Researcher: The target is a DUF2969 domain-containing protein from Streptococcaceae: MSKKKDTEIEVIDTKTGVQVKSGKKIIADINEENGSFVVVASGKELAVTRNFADAMEEAIKAYNLGA

The starting nanobody, numbered sequentially along its chain, is: EVQLVESGGGVVQPGGSLRLSCAASGFTISTHQMYWYRQAAGIERELIASIISRFQLQYVKSVKGRFTISRDNSENTMYLQMNSLRAEDTGLYYCAKSPGNIYHPGGPSPEEIAYWGQGTLVTVSS

Predicted complex (target, then binder):
């Protein structure tokens, strides 16, 4: 079993929101629409959340599940 | 080379305001998590505000509502607007840069911080 390793996640401001990356890989884009946060991963809307922390959790969870 | 340079500290009366600046070089500030810490005499550095992204700003209870963290990506500079200053806000204020991992709601300990500025002194006295 491998030792746990911190995954380096970068959150980069864009014109309309943020881009979430792990290394060179873009794992999601998160944008605010009408007071909600829309998470897009692999070209698909993954989630819509009421706060940004939940949007980040959805993005990271989907990435970690191996998609 | 990564450098962080704080400025804007000074002497101010209780109830007054100051705006601290953290000029960053060697990296792009918008791609990193950034923090403000302060250190009063005789105690450890205390995380007081964090900017994780444009949507996620965090403050400790003692400054929430009085301090505002922000950044200007075109100037590669982070700011701390401090209003309604109190004597207990006196201390040396540092900006800090983490090497990356996103979810530390309580913020990293000082030992986990990779890069610090030199500090700027804020004195709140009548």
């Amino acid at each position: 079993m491998s030792k746990k390793k911190d995954t380096e996640i970068e959150v980069i401001d864009t014109k309309t929101g943020v881009q979430v990356k792990s290394g060179k890989k873009i794992i999601a884009d998160i944008n605010e629409e009408n007071g909600s946060f829309v998470v897009v991963a692999s070209g698909k809307e993954l989630a819509v959340t009421r706060n940004f922390a939940d949007a980040m959790e959805e993005a990271i969870k989907a990435y970690n599940l191996g998609a | 080379e990564v450098q962080l340079v704080e400025s804007g500290g000074g002497v101010v009366q209780p109830g007054g305001s100051l705006r601290l600046s953290c000029a960053a070089s060697g990296f792009t500030i918008s791609t990193h998590q950034m923090y403000w810490y302060r250190q009063a005499a005789g105690i450890e550095r205390e995380l007081i505000a964090s900017i994780i992204s444009r949507f996620q700003l965090q403050y400790v209870k003692s400054v929430k509502g009085r301090f505002t963290i922000s950044r200007d990506n075109s100037e590669n500079t982070m700011y701390l607007q401090m209003n309604s200053l109190r004597a207990e806000d006196t201390g040396l204020y540092y900006c800090a840069k983490s090497p990356g991992n996103i979810y530390h709601p309580g913020g990293p300990s000082p030992e986990e911080i990779a890069y610090w500025g030199q500090g700027t002194l804020v004195t709140v006295s009548s």

Which site are we considering?

Modeller: Target residues E8 to V18, in strand and loop, plus strand residues E32 and F37 and helix residues F52, A53, M56 and I60. Every structure and outcome here is a prediction, with no measured affinity behind it.

Researcher: What does Q to E at position 56, in CDR2, do?

Modeller: The starting design has no reliable pose, so its residues have no assignable contacts. Predicted affinity is about unchanged, and the start is kept. E56 rests against target F52, without evident benefit.

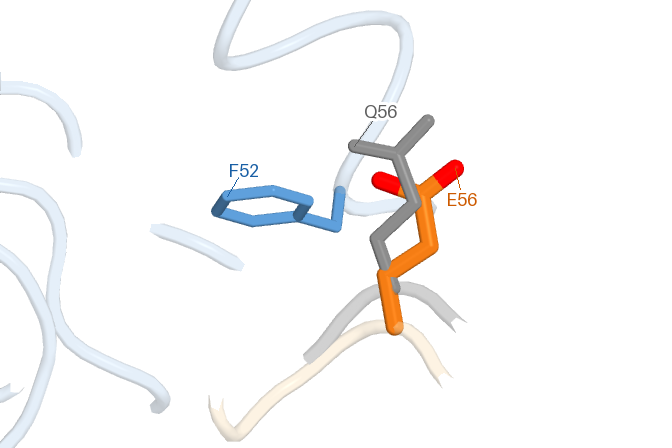
Q to E at position 56 with target F52; the old side chain is gray, the new orange and the target's residues blue. Each close-up shows one of several predicted models, with close polar atoms joined by dashes; the discussion ignores those that don't recur across predictions.

Researcher: Q to F at position 33 in CDR1, with G to D at position 106 in CDR3?

Modeller: The predicted effect is neutral. The pose remains uncertain, and neither is kept.

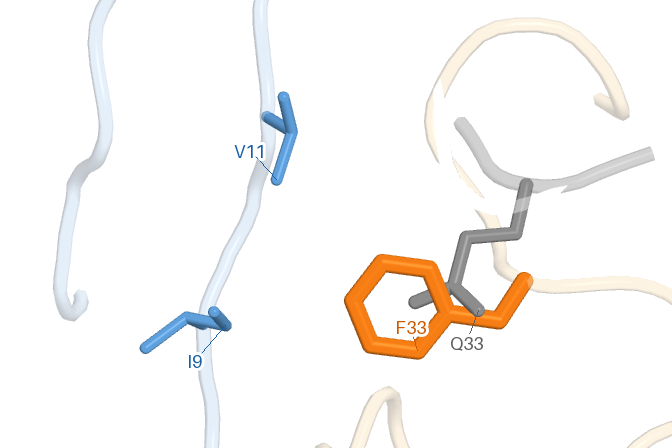
Q to F at position 33, with target I9 and V11.

Researcher: F to I at position 55 in CDR2, with Y to I at position 103 in CDR3?

Modeller: Predicted affinity is lower than the start's. Losing aromatic surface may matter, but no dependable pose supports that.

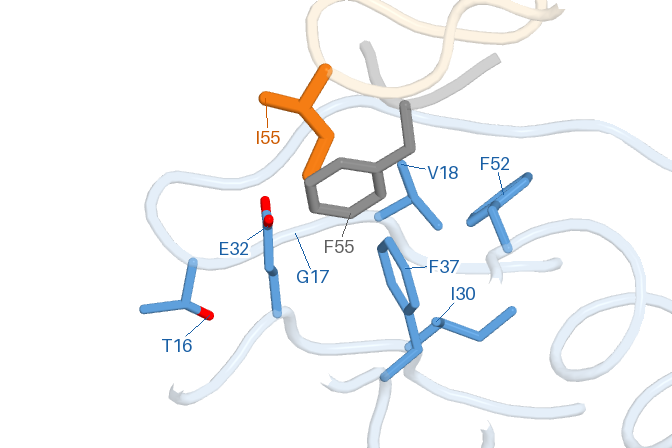
F to I at position 55, with target residues including V18, F37 and F52.

Researcher: T to M at position 31 in CDR1, with R to D at position 54 in CDR2?

Modeller: The predicted effect is negative. The charge reversal could be unfavorable near an acidic site, though the pose is unresolved.

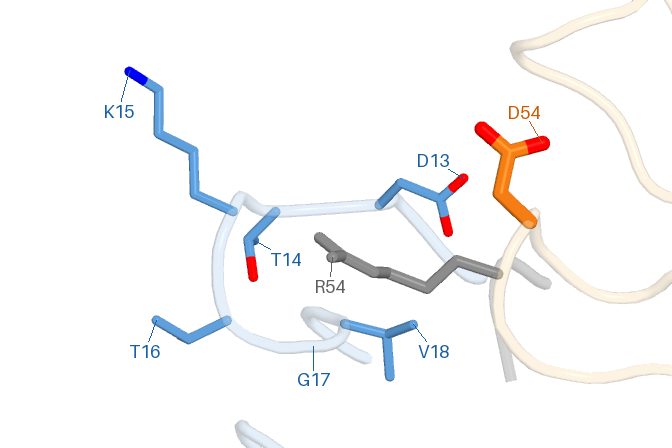
R to D at position 54, with target D13 through V18.

Researcher: G to E at position 106?

Modeller: Predicted affinity stays level, so the start remains. E106 finds no lasting target contact.

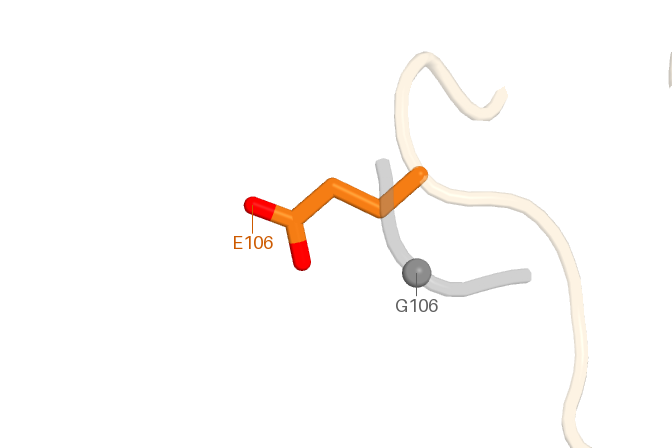
G to E at position 106, with the old binder overlaid on the new pose.

Researcher: F to D at position 55, with Y to N at position 103?

Modeller: This candidate is less likely to bind, by the model. It cannot be placed reliably, but aliphatic and polar replacements both lose, suggesting that at least one ring is useful.

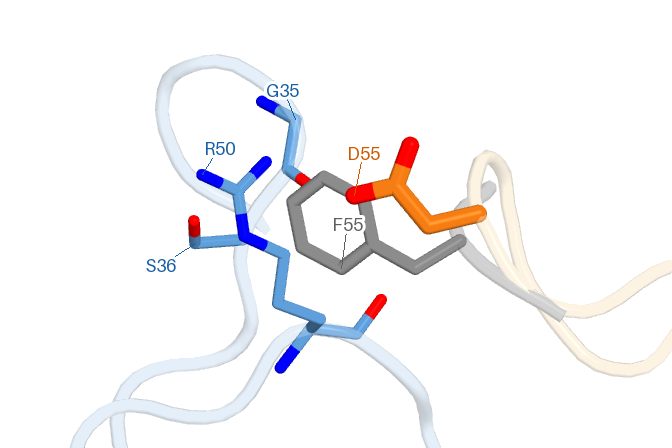
F to D at position 55, with target G35, S36 and R50 and the old binder overlaid on the new pose.

Researcher: R to K at position 54?

Modeller: The predicted effect is neutral, and R54 stays. The substitution preserves the charge and leaves the pose unsettled.

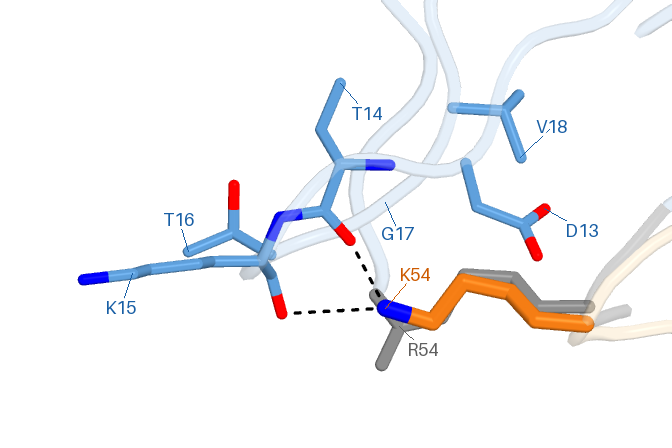
R to K at position 54, with target D13 through V18.

Researcher: G to K at position 100, in CDR3?

Modeller: Predicted affinity is higher, making this the best design so far. A defined pose appears, with K100 forming a salt bridge to target E8. Charge pairing may help position the loop, as may replacing a flexible glycine.

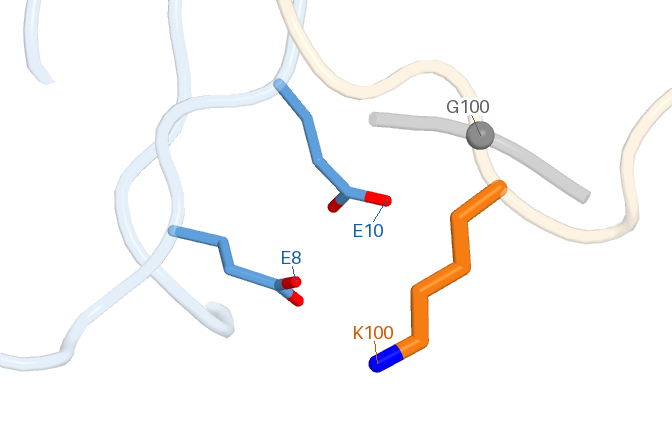
G to K at position 100, with target E8 and E10 and the old binder overlaid on the new pose.

Researcher: On that background, Q to E at position 56?

Modeller: Q56 lies against target F52. Predicted affinity hardly moves, so Q56 stays. The similarly shaped E56 keeps that contact. Binder N101 gains contact with target E10 but loses its backbone hydrogen bond to V11.

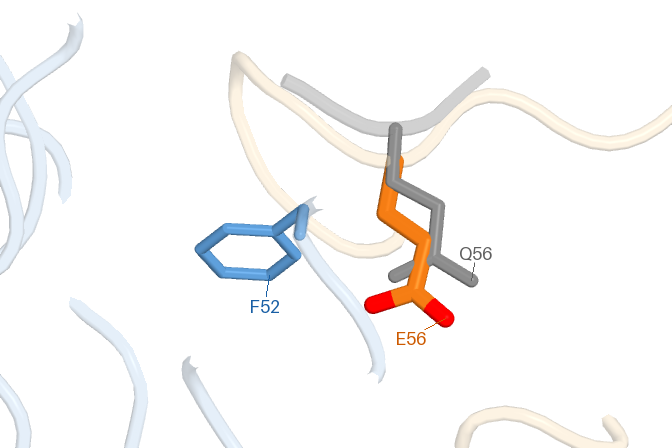
Q to E at position 56, with target F52.

Researcher: Q to R at position 58 in CDR2, with P to E at position 99 in CDR3?

Modeller: Neither old residue consistently touches the target. The predicted effect is positive, and both carry forward. The new residues make no steady contact either, but binder N101 gains a hydrogen bond from its backbone to target E10. Removing proline might let CDR3 adjust, though either substitution could be responsible.

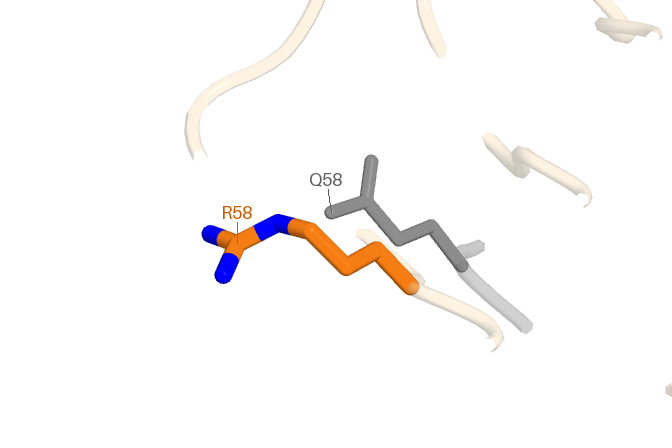
Q to R at position 58, with no target residue close enough to draw.

Researcher: Q to E at position 56, with H to F at position 104 in CDR3?

Modeller: Q56 touches target F52; H104 has no regular partner. Predicted affinity is lower than for the best design so far. E56 still meets F52 and F104 stays unengaged, but binder N101 loses its bond to target E10, a possible cost.

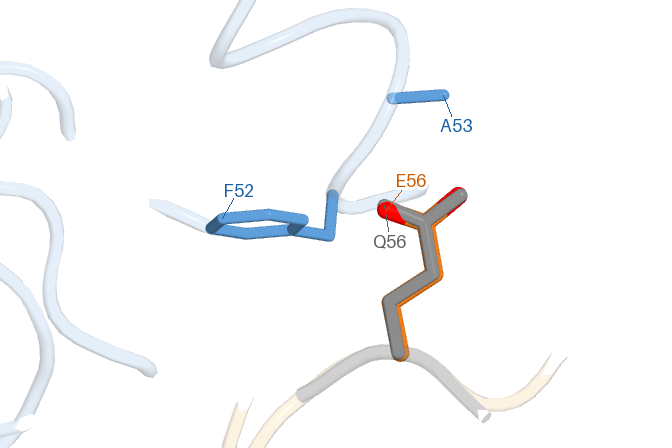
Q to E at position 56, with target F52 and A53.

Researcher: Q to F at position 33, with Q to E at position 56?

Modeller: Q33 has no stable contact, while Q56 meets target F52. By the model, this candidate is less likely to bind. F33 reaches target I9 and V11, and E56 adds A53. Binder N101 trades its bonds to target E10 and V11 for one to I9, perhaps a poorer backbone alignment.

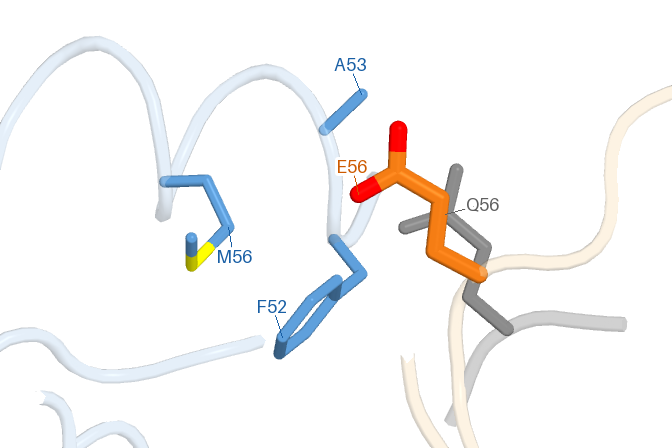
Q to E at position 56, with target F52, A53 and M56.

Researcher: Q to F at position 33, with H to F at position 104?

Modeller: Neither old residue holds a target contact. Predicted affinity is higher, and both are kept. F33 settles against target V11, a plausible hydrophobic match, and binder I102 gains target I9; F104 has no steady partner. Each substitution loses when paired with E56, which suggests that glutamate is a liability on this background.

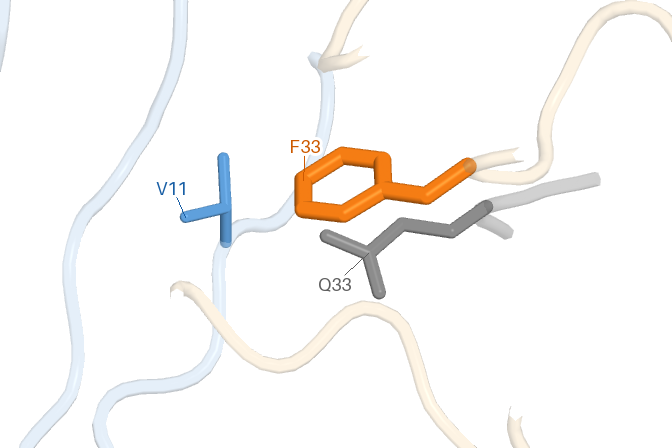
Q to F at position 33, with target V11.

Researcher: H to N at position 32 in CDR1, with Q to E at position 56?

Modeller: H32 has no persistent contact; Q56 now touches target A53. The predicted effect is strongly negative. E56 contacts F52 and A53 and N32 stays unengaged, but the pose shifts. Binder R54 and N101 lose hydrogen bonds to the target backbone at K15 and V11, which may explain the drop.

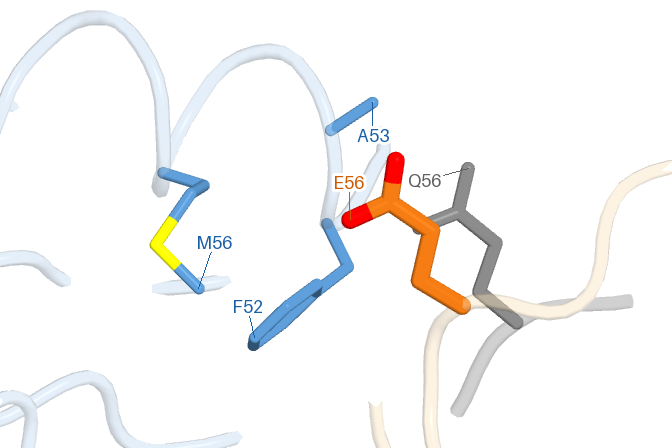
Q to E at position 56, with target F52, A53 and M56.

Researcher: I to F at position 29 in CDR1, with S to T at position 98 in CDR3?

Modeller: Neither old residue steadily engages the target. The candidate is more likely to bind, by the model, and becomes the best design so far. F29 and T98 also lack steady contacts, though binder T31 now meets target D13. Loop shaping is conceivable, but the contacts offer little explanation.

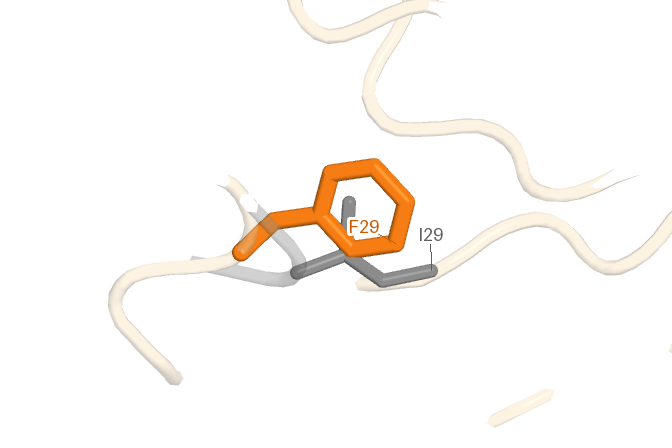
I to F at position 29, with no target residue close enough to draw.

Researcher: F to L at position 55?

Modeller: F55 nestles among target G17, V18, E32, F37 and F52. Predicted affinity is much lower. L55 no longer reaches V18 or F52, and binder R54 loses its salt bridge to target D13. This pocket apparently needs the broad ring, beyond hydrophobicity alone.

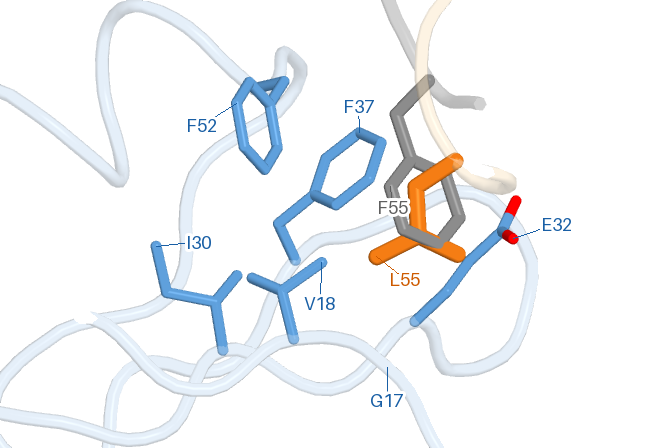
F to L at position 55, with target residues including V18, F37 and F52.

Researcher: T to N at position 31, with N to F at position 101 in CDR3?

Modeller: T31 touches target D13, and N101 pairs backbone to backbone with target V11. The model makes this candidate far less likely to bind. No reliable pose survives. A bulky ring may obstruct backbone pairing, though position 31 could contribute.

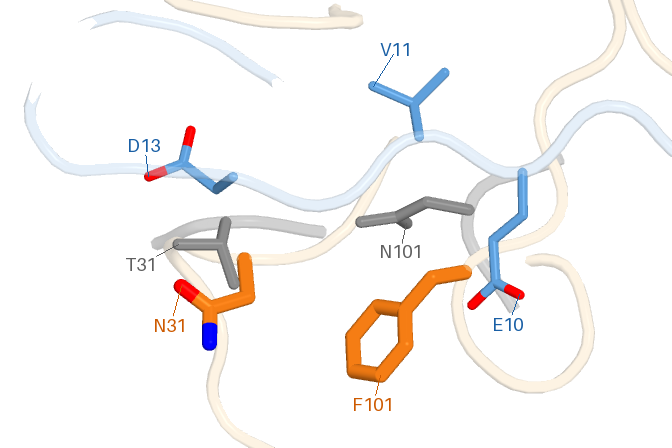
N to F at position 101 and T to N at position 31, overlaid on the earlier pose, with target E10, V11 and D13.

Researcher: F to T at position 33, with N to L at position 101?

Modeller: Both old residues engage target V11, F33 by packing and N101 through its backbone. The predicted effect is sharply negative. T33 has no lasting contact, and L101 only grazes target T7, E8 and I9. Binder I52 moves against target V11 and F52, apparently too little to replace both holds on the strand.

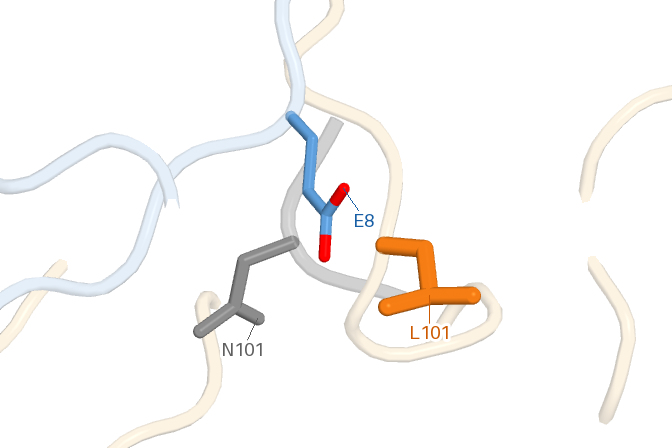
N to L at position 101, with target E8 and the old binder overlaid on the new pose.

Researcher: K to S at position 100, with E to D at position 112, both in CDR3?

Modeller: K100 now only brushes target E10, and E112 has no regular partner. Predicted affinity is lower. S100 and D112 show the same contact pattern, so contacts do not explain it. Losing positive charge near the acidic strand might.

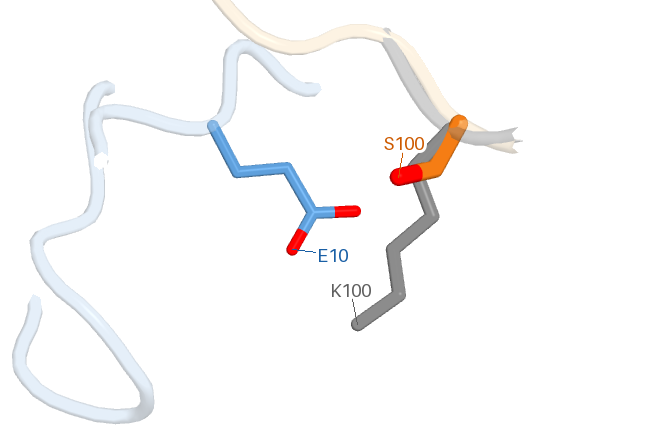
K to S at position 100, with target E10.

Researcher: Which design is best overall?

Modeller: The one carrying F29, F33, R58, T98, E99, K100 and F104: EVQLVESGGGVVQPGGSLRLSCAASGFTFSTHFMYWYRQAAGIERELIASIISRFQLRYVKSVKGRFTISRDNSENTMYLQMNSLRAEDTGLYYCAKTEKNIYFPGGPSPEEIAYWGQGTLVTVSS

Its predicted affinity is far higher than the start's, and its interface is confidently modelled.

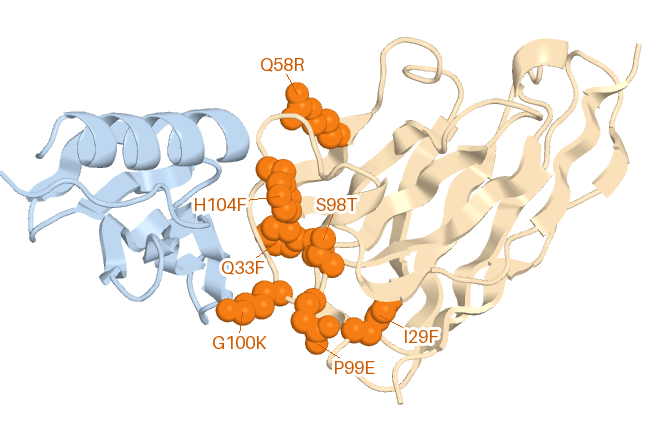
The final complex, with the target pale blue, the binder pale orange and side chains differing from the start as orange spheres.

Researcher: What does this target want from a binder?

Modeller: The predictions favor a CDR3 that pairs with the target strand: binder N101 and Y103 bond through their backbones to target V11 and I9, with I102 alongside and Y103 also covering target M56 and I60. In CDR2, they favor aromatic F55 against target V18, F37 and F52, positive R54 engaging target D13 and the T14 and K15 backbone, and neutral Q56 beside the helix. In CDR1, small T31 meets target D13 and hydrophobic F33 covers V11. Lysine at binder position 100 suits the nearby acidic residues.

They disfavor shrinking F55 and, on evidence from paired substitutions only, acidic residues at 54 or 56, bulky hydrophobic residues at 101, and losing the ring at 103.